# Mutating an antibody Fv against a Ruminiclostridium DUF2634 protein

The target is a DUF2634 domain-containing protein from Ruminiclostridium.

Target sequence: MEIEDFVLDDHYYETEAEGVLVKIHKDSMNQNTVAYANKILDLYFYKKPEIIEYILNYCVLDFYEGNYNRDEILERLKEADIEIVNDRWGCLSWKKHDLDEHIIQVEFNDEMQLSYVSIES

Starting Fv, with each chain numbered sequentially: VH: EVQLVESGGGLVKPGGSLKLSCAASGFKYKYGEQSWVRQSPEKRLEWVATIIGYGGDIYYPDSVKGRFTISRDNAKNTLYLQMSSLRSDDTAIYYCTRKDQIGKFDEYWGQGTILTVSS VL: DIVVTQSPKFMSTSAGDRVSITCKARQDIRPHMNWYQQKPGQSPKLLIYRASNRYTGVPDRFTGSGSGTDFTLTISSVQSEDVADYFCQQGYLFTQTFGAGTKLELK

In silico complex, binder last:
Amino acid sequence: MEIEDFVLDDHYYETEAEGVLVKIHKDSMNQNTVAYANKILDLYFYKKPEIIEYILNYCVLDFYEGNYNRDEILERLKEADIEIVNDRWGCLSWKKHDLDEHIIQVEFNDEMQLSYVSIES
Amino acid sequence: EVQLVESGGGLVKPGGSLKLSCAASGFKYKYGEQSWVRQSPEKRLEWVATIIGYGGDIYYPDSVKGRFTISRDNAKNTLYLQMSSLRSDDTAIYYCTRKDQIGKFDEYWGQGTILTVSS
Amino acid sequence: DIVVTQSPKFMSTSAGDRVSITCKARQDIRPHMNWYQQKPGQSPKLLIYRASNRYTGVPDRFTGSGSGTDFTLTISSVQSEDVADYFCQQGYLFTQTFGAGTKLELK
Repeated sequence: MEIEDFVLDDHYYETEAEGVLVKIHKDSMNQNTVAYANKILDLYFYKKPEIIEYILNYCVLDFYEGNYNRDEILERLKEADIEIVNDRWGCLSWKKHDLDEHIIQVEFNDEMQLSYVSIES
Repeated sequence: EVQLVESGGGLVKPGGSLKLSCAASGFKYKYGEQSWVRQSPEKRLEWVATIIGYGGDIYYPDSVKGRFTISRDNAKNTLYLQMSSLRSDDTAIYYCTRKDQIGKFDEYWGQGTILTVSS
Repeated sequence: DIVVTQSPKFMSTSAGDRVSITCKARQDIRPHMNWYQQKPGQSPKLLIYRASNRYTGVPDRFTGSGSGTDFTLTISSVQSEDVADYFCQQGYLFTQTFGAGTKLELK
């Protein structure tokens, strides 16, 4: 992705790359955050099975118990959106899944080290 | 009527061992982020262990690594802290805590159980 | 462990005054600073989570601010029921470090 590929929409500069929506916070947009976004996109695809396992084990299996089993969740989850807060961290968000209206989010740092997982309304 | 109830505190000699329990009730979700936090007689708060989610990832500060073990029994909804090689500076009230990240942020603390390490 | 330095240690103030308590983390912890109130004989109670979010039931006079390394809890008009100990707590990457505490008293 190049800085020119991003289009401002409200509080975010947005583009789509490899079927993934990538958003950079308006106030943080520069060449460094675009470089970070490219790094994160590559790490997302490389680490995707680990990322999905992490969020399932954190809270997603527990939350959907009685509604969806593991295989049903995997089938319905779809791709994450990537949100870049600055050149050091951001979050992955599953908004467009076929499970329900909740938003599944996980925070990441410089090397796609995962941390806080949440299920938002 | 969400509750966390600690038990198993008492008087122990230096070098001794003790296991704390925390019974959980009234929670809709079984796992979350579960921790032990202690408070010294000087009122200093110190985190001592965390276990997270269904996968059970575990974290400790350096002060207790190798001496303390967090575990849980999900069938009994009970959190444990196994403590060994106890020292006088382990004397504290031990709280169990739980954070849930589903919907709004919810956080719960038990009433605490007292550990005294003394000759 | 991420060192957190809380100040002041003691605060004596009058009802209705505006007070501020600060915490500094030795490294960037993003917004992962929480604030707790503790009254004698009670467990700590959450006031503010993730730097600025007021926990359920917490009065509007309590506000949190800051990000990165510098964080502030402000009480805009101190009430008699606010006499307590106050603690900050960093929660970055599932580790926790508490500040040393601030004792708030009324004159």

All structures and changes in binding described here are computed, and none has been confirmed by measurement.

## The CDR3 loops

All told, the VL Leu93 to Trp variant is predicted to bind no differently from the starting design. Leucine rests on target Gln113, while the indole also reaches Asn109, Leu114 and Ser115. Contacts slip at VH Gly55 and Ile102, perhaps offsetting the extra packing, and the leucine stays.

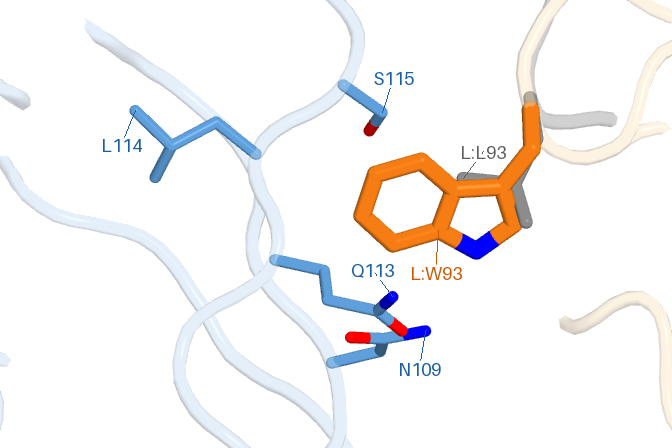
VL Leu93 to Trp beside target Asn109, Gln113, Leu114 and Ser115, with the old side chain gray, the new one orange and the target blue. Dashes in these pictures mark polar contacts in a single prediction; the text counts only contacts that most of the models share.

Should VH Lys99 to Arg be adopted, the target is expected to be held about equally tightly. Neither side chain makes a lasting contact with it, so the running best is unchanged.

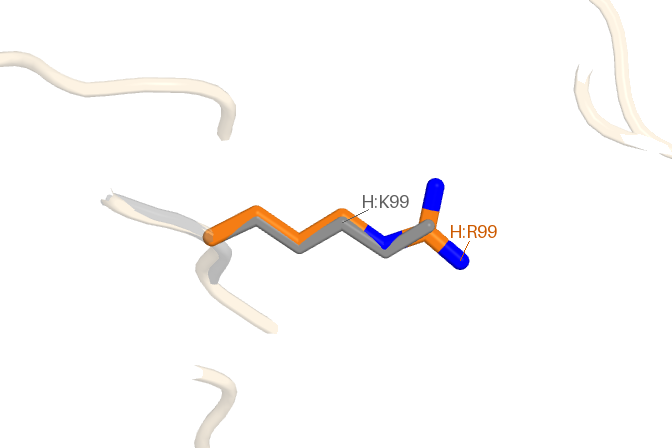
VH Lys99 to Arg, with no target residue close enough to draw.

With VL Phe94 to His included, the binder is predicted to outbind the running best. Phenylalanine lies against target Tyr58 and Ser115, whereas histidine hydrogen-bonds to target Tyr54. A polar ring may sit more comfortably among these hydroxyl-bearing residues. His94 is carried forward.

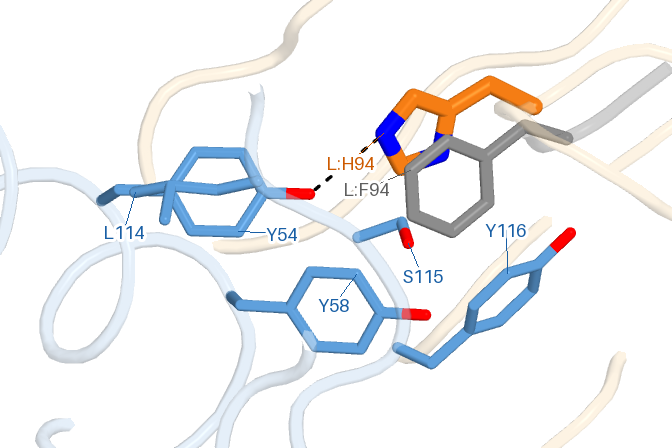
VL Phe94 to His among target Tyr54, Tyr58, Ser115 and Tyr116.

## VH CDR2 and the other contact loops

The VH Gly53 to Ile variant loses a great deal of predicted affinity and is dropped. Glycine just grazes target Asn57 and Tyr58, and with isoleucine the Fv cannot be placed reliably. The loop probably passes too close to this helix to fit a branched side chain.

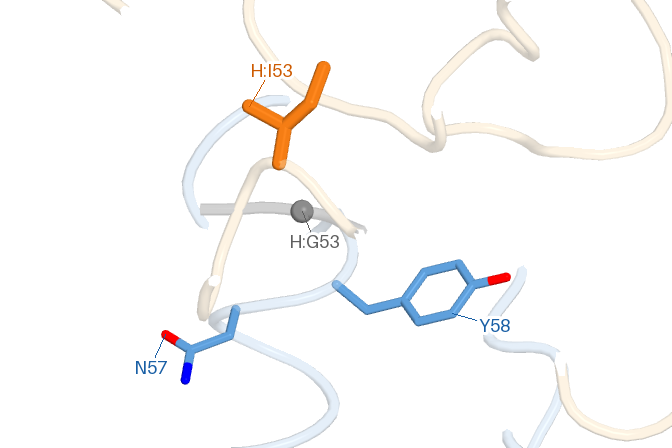
VH Gly53 to Ile near target Asn57 and Tyr58, with the variant laid onto the earlier design's pose.

Taken together, VH Gly53 to Gln, VH Gly55 to Lys, VL Arg30 to Glu and VL Leu93 to Pro give far weaker predicted binding. No convincing complex emerges, and the set is discarded. Both glycines skim target Asn57, Leu93 touches target Gln113, and Arg30 lies on target Trp89 while forming a salt bridge with target Glu107. Crowding or charge repulsion could be responsible, but these mutations cannot be separated.

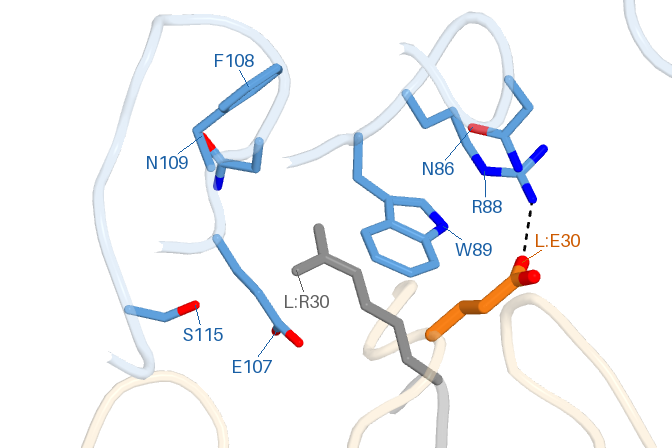
VL Arg30 to Glu near target Arg88, Trp89, Glu107 and Asn109.

Should VH Gly53 to Ile, VH Gln101 to Trp, VL His32 to Ile and VL Gly91 to Ala be adopted, the predicted hold is much weaker. The binding mode becomes uncertain, and none is kept. In the running best, Gln101 pairs backbones with target Ile119, His32 hydrogen-bonds to target Glu107, and both His32 and Gly91 contact target Tyr116. Ile53 is damaging alone, so we learn little about the others.

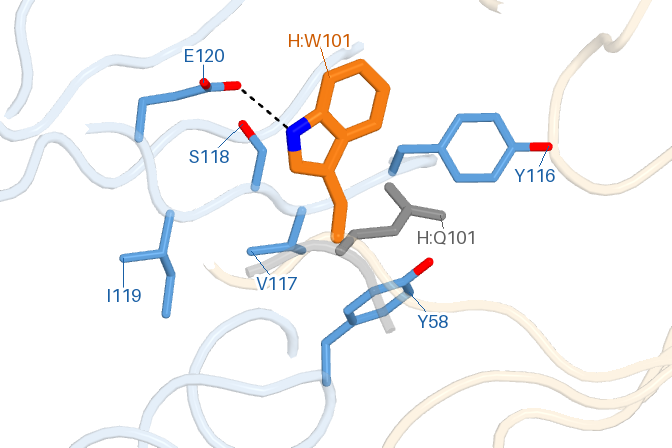
VH Gln101 to Trp beside target Tyr116, Ser118, Ile119 and Glu120.

As long as VH Ile52 to Thr is included, the binder is expected to fall far short of the running best. Isoleucine packs against target Tyr58, and the threonine variant has no dependable pose. Threonine keeps the branching but is smaller and more polar, suggesting that the ring needs this hydrophobic cover. Ile52 stays.

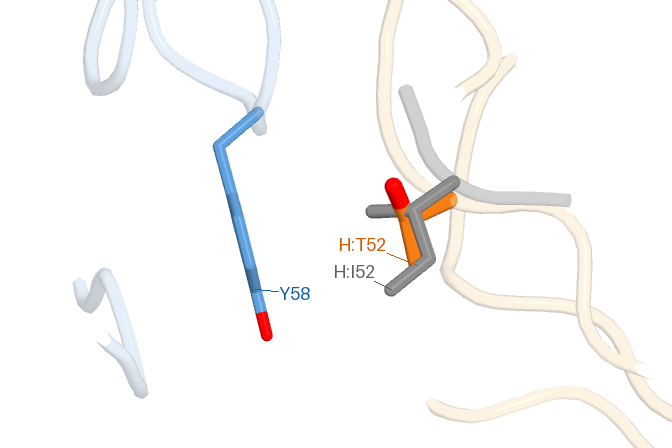
VH Ile52 to Thr next to target Tyr58.

The VH Tyr31 to Phe variant roughly keeps its predicted affinity. Either residue packs against target Asp62 and hydrogen-bonds to it through the backbone, so the hydroxyl appears dispensable. The running best retains tyrosine.

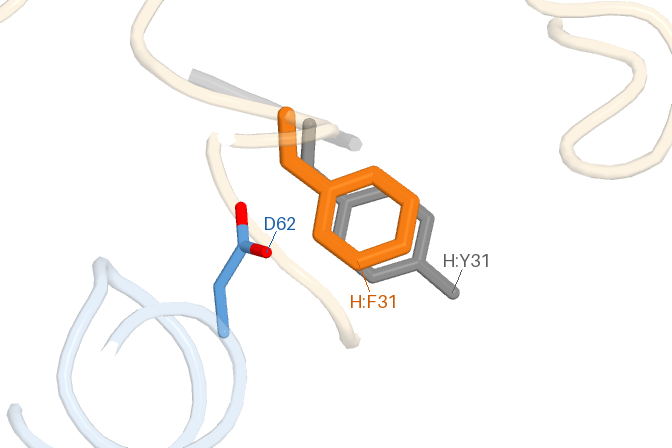
VH Tyr31 to Phe next to target Asp62.

All told, the variant combining VH Gly32 to Thr, Ile52 to Leu, Gly53 to Ser and Tyr54 to Trp is predicted to bind more weakly. Ser53 hydrogen-bonds to the backbone of target Tyr58, so a small side chain can fit there. However, Leu52 leaves that tyrosine, and Thr32 loses glycine's glancing contact with target Asp62. Trp54 still touches target Asn57 but gives up the backbone bond to it and the packing on target Leu61. Any of these losses could matter, and the set is dropped.

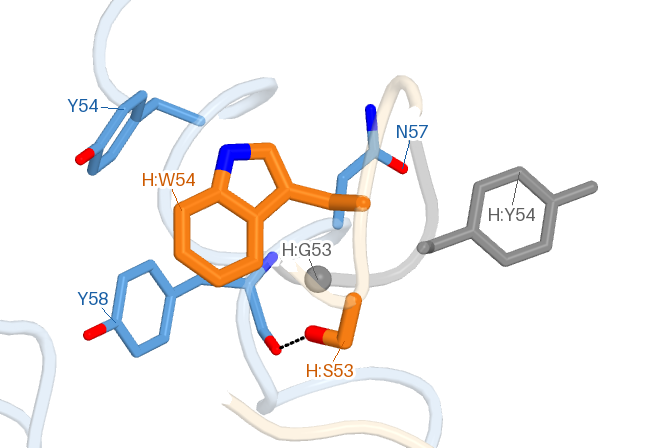
VH Tyr54 to Trp and Gly53 to Ser near target Tyr54, Asn57 and Tyr58, with the old binder laid onto the new pose.

Should VH Tyr54 to Arg, VH Ile58 to Lys, VH Gln101 to Thr and VL Gly91 to Asp be adopted, the predicted hold is about the same. Arg54 preserves the backbone pairing with target Asn57 and the packing on Leu61. Thr101 keeps the pairing with target Ile119 and adds contacts with Val117 and Ser118. VH position 58 stays off the interface, while Asp91 loses the backbone bond to target Tyr116. Main-chain bonds can evidently survive quite different side chains, but nothing is carried forward.

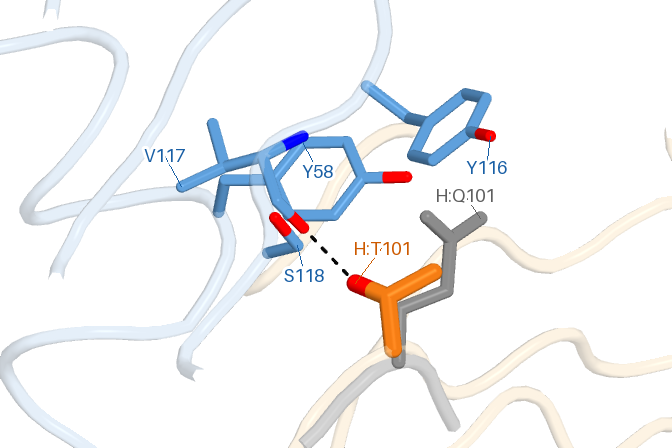
VH Gln101 to Thr beside target Tyr116, Val117 and Ser118.

## VH CDR3, VH CDR1 and the VL face

With VH Asp100 to Leu included, the binder is predicted to outbind the running best. Aspartate has no stable partner on the target, whereas leucine packs against target Tyr58 and Cys59. A hydrocarbon probably suits this patch better than a carboxylate, which is costly to strip of water. Neighbouring contacts shift too: VH Gly32 gains a backbone bond with target Tyr58, and VH Tyr31 loses its bond to target Asp62. Leu100 is kept.

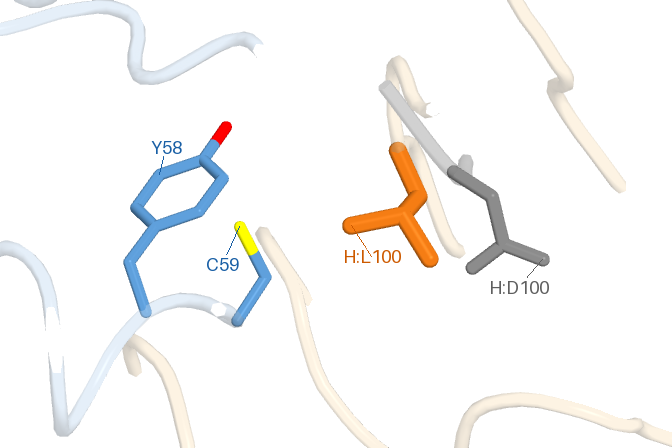
VH Asp100 to Leu beside target Tyr58 and Cys59.

The variant with VL Tyr49 to His and VL Leu93 to Trp gains predicted affinity, and both mutations are carried forward. Framework position 49 makes no persistent contact either way. Leu93 only brushes the target, but tryptophan spreads over target Trp89, Glu107 to Asn109 and Gln113 to Ser115, and hydrogen-bonds to the Gln113 backbone. VL Arg50 gains a salt bridge with target Glu107, while VL His94 loses its bond to target Tyr54. The indole is the tempting explanation, but it made little difference alone earlier, so His49 or the intervening mutations may contribute.

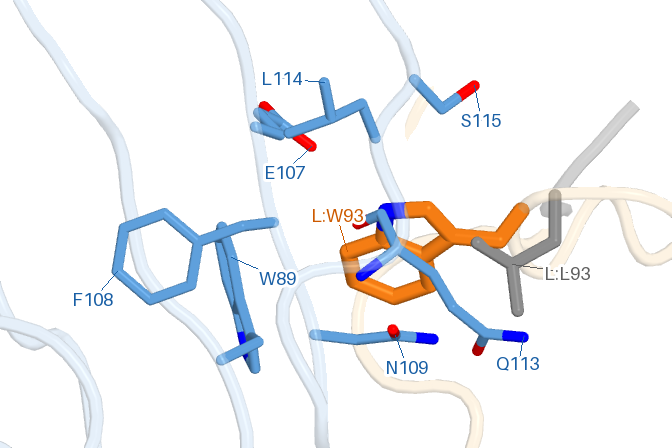
VL Leu93 to Trp against target Trp89, Glu107 to Asn109 and Gln113 to Ser115.

All told, the VH Tyr29 to Val variant is predicted to bind far more weakly. Tyrosine packs on target Asp62 and Phe63, and valine, probably too short, engages neither. Backbone bonds from VH Lys30 to target Asp62, and from VH Ile52 and Tyr54 to target Asn57, also disappear. New salt bridges from VH Lys28 to target Asp62 and Glu65 do not compensate, and Tyr29 stays.

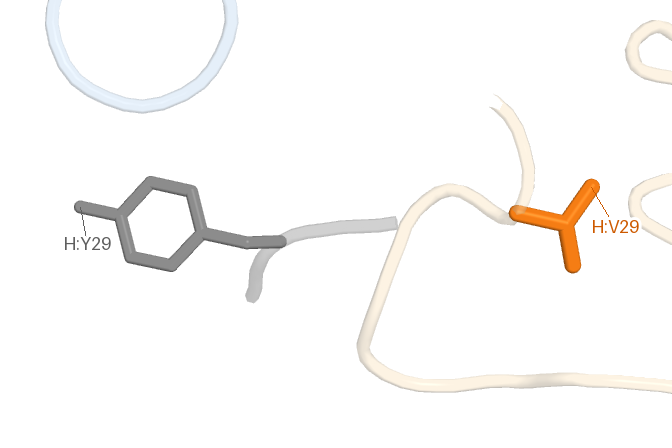
VH Tyr29 to Val, with the old binder laid onto the new pose and no target residue close enough to draw.

Should VH Lys99 to Arg be adopted on this background, the target is expected to be held about equally tightly. Both side chains only skim target Tyr58, and the mutation is not kept.

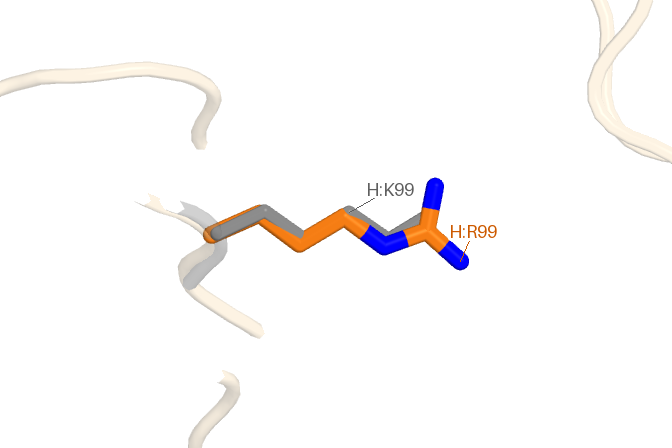
VH Lys99 to Arg, with no target residue near enough to be shown.

With VH Lys99 to Arg, VH Phe105 to Ile, VH Glu107 to Tyr and VL His49 back to Tyr included, the binder is predicted to outbind the running best. Arg99 now packs on target Tyr116. Ile105 and Tyr49 lightly touch the same ring, where their predecessors made no steady contact, and VH Gln101 gains a hydrogen bond to it. VH position 107 remains off the interface. VL Arg30 regains target Trp89 and Glu107, while VL Trp93 lets go of target Gln113 and Leu114. Better enclosure of Tyr116 plausibly explains the gain, but Arg99 alone made little difference, so the credit belongs to the set, which is kept.

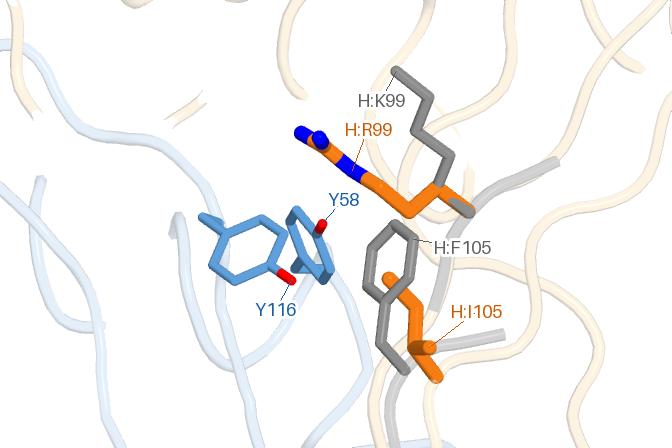
VH Lys99 to Arg and Phe105 to Ile near target Tyr58 and Tyr116.

## The interface as a whole

This variant is the best overall, predicted to bind far better than the start and with a confidently modelled interface. It carries Arg99, Leu100, Ile105 and Tyr107 in VH, and Trp93 and His94 in VL.

Final sequence: VH: EVQLVESGGGLVKPGGSLKLSCAASGFKYKYGEQSWVRQSPEKRLEWVATIIGYGGDIYYPDSVKGRFTISRDNAKNTLYLQMSSLRSDDTAIYYCTRRLQIGKIDYYWGQGTILTVSS VL: DIVVTQSPKFMSTSAGDRVSITCKARQDIRPHMNWYQQKPGQSPKLLIYRASNRYTGVPDRFTGSGSGTDFTLTISSVQSEDVADYFCQQGYWHTQTFGAGTKLELK

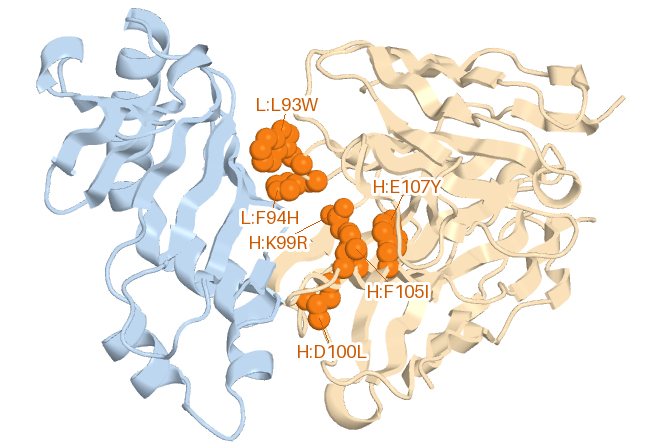
The final complex, with the target pale blue, the binder pale orange and side chains that differ from the start as orange spheres.

The predictions favor hydrophobic cover for the target's stretch from Tyr58 to Phe63: isoleucine at VH 52 and leucine at VH 100 against Tyr58, and a large ring at VH 29 against Asp62 and Phe63. They favor keeping the backbone bonds from VH CDR2 to target Asn57 and from VH Gln101 and Gly103 to target Ile119. Histidine is preferred to phenylalanine at VL 94.

With less certainty about individual residues, they favor enclosing target Tyr116, laying VL Trp93 against target Trp89, and meeting target Glu107 with VL Arg30, His32 and Arg50. They argue against bulk at VH 53, shrinking VH 29 or 52, and leaving an aspartate at VH 100.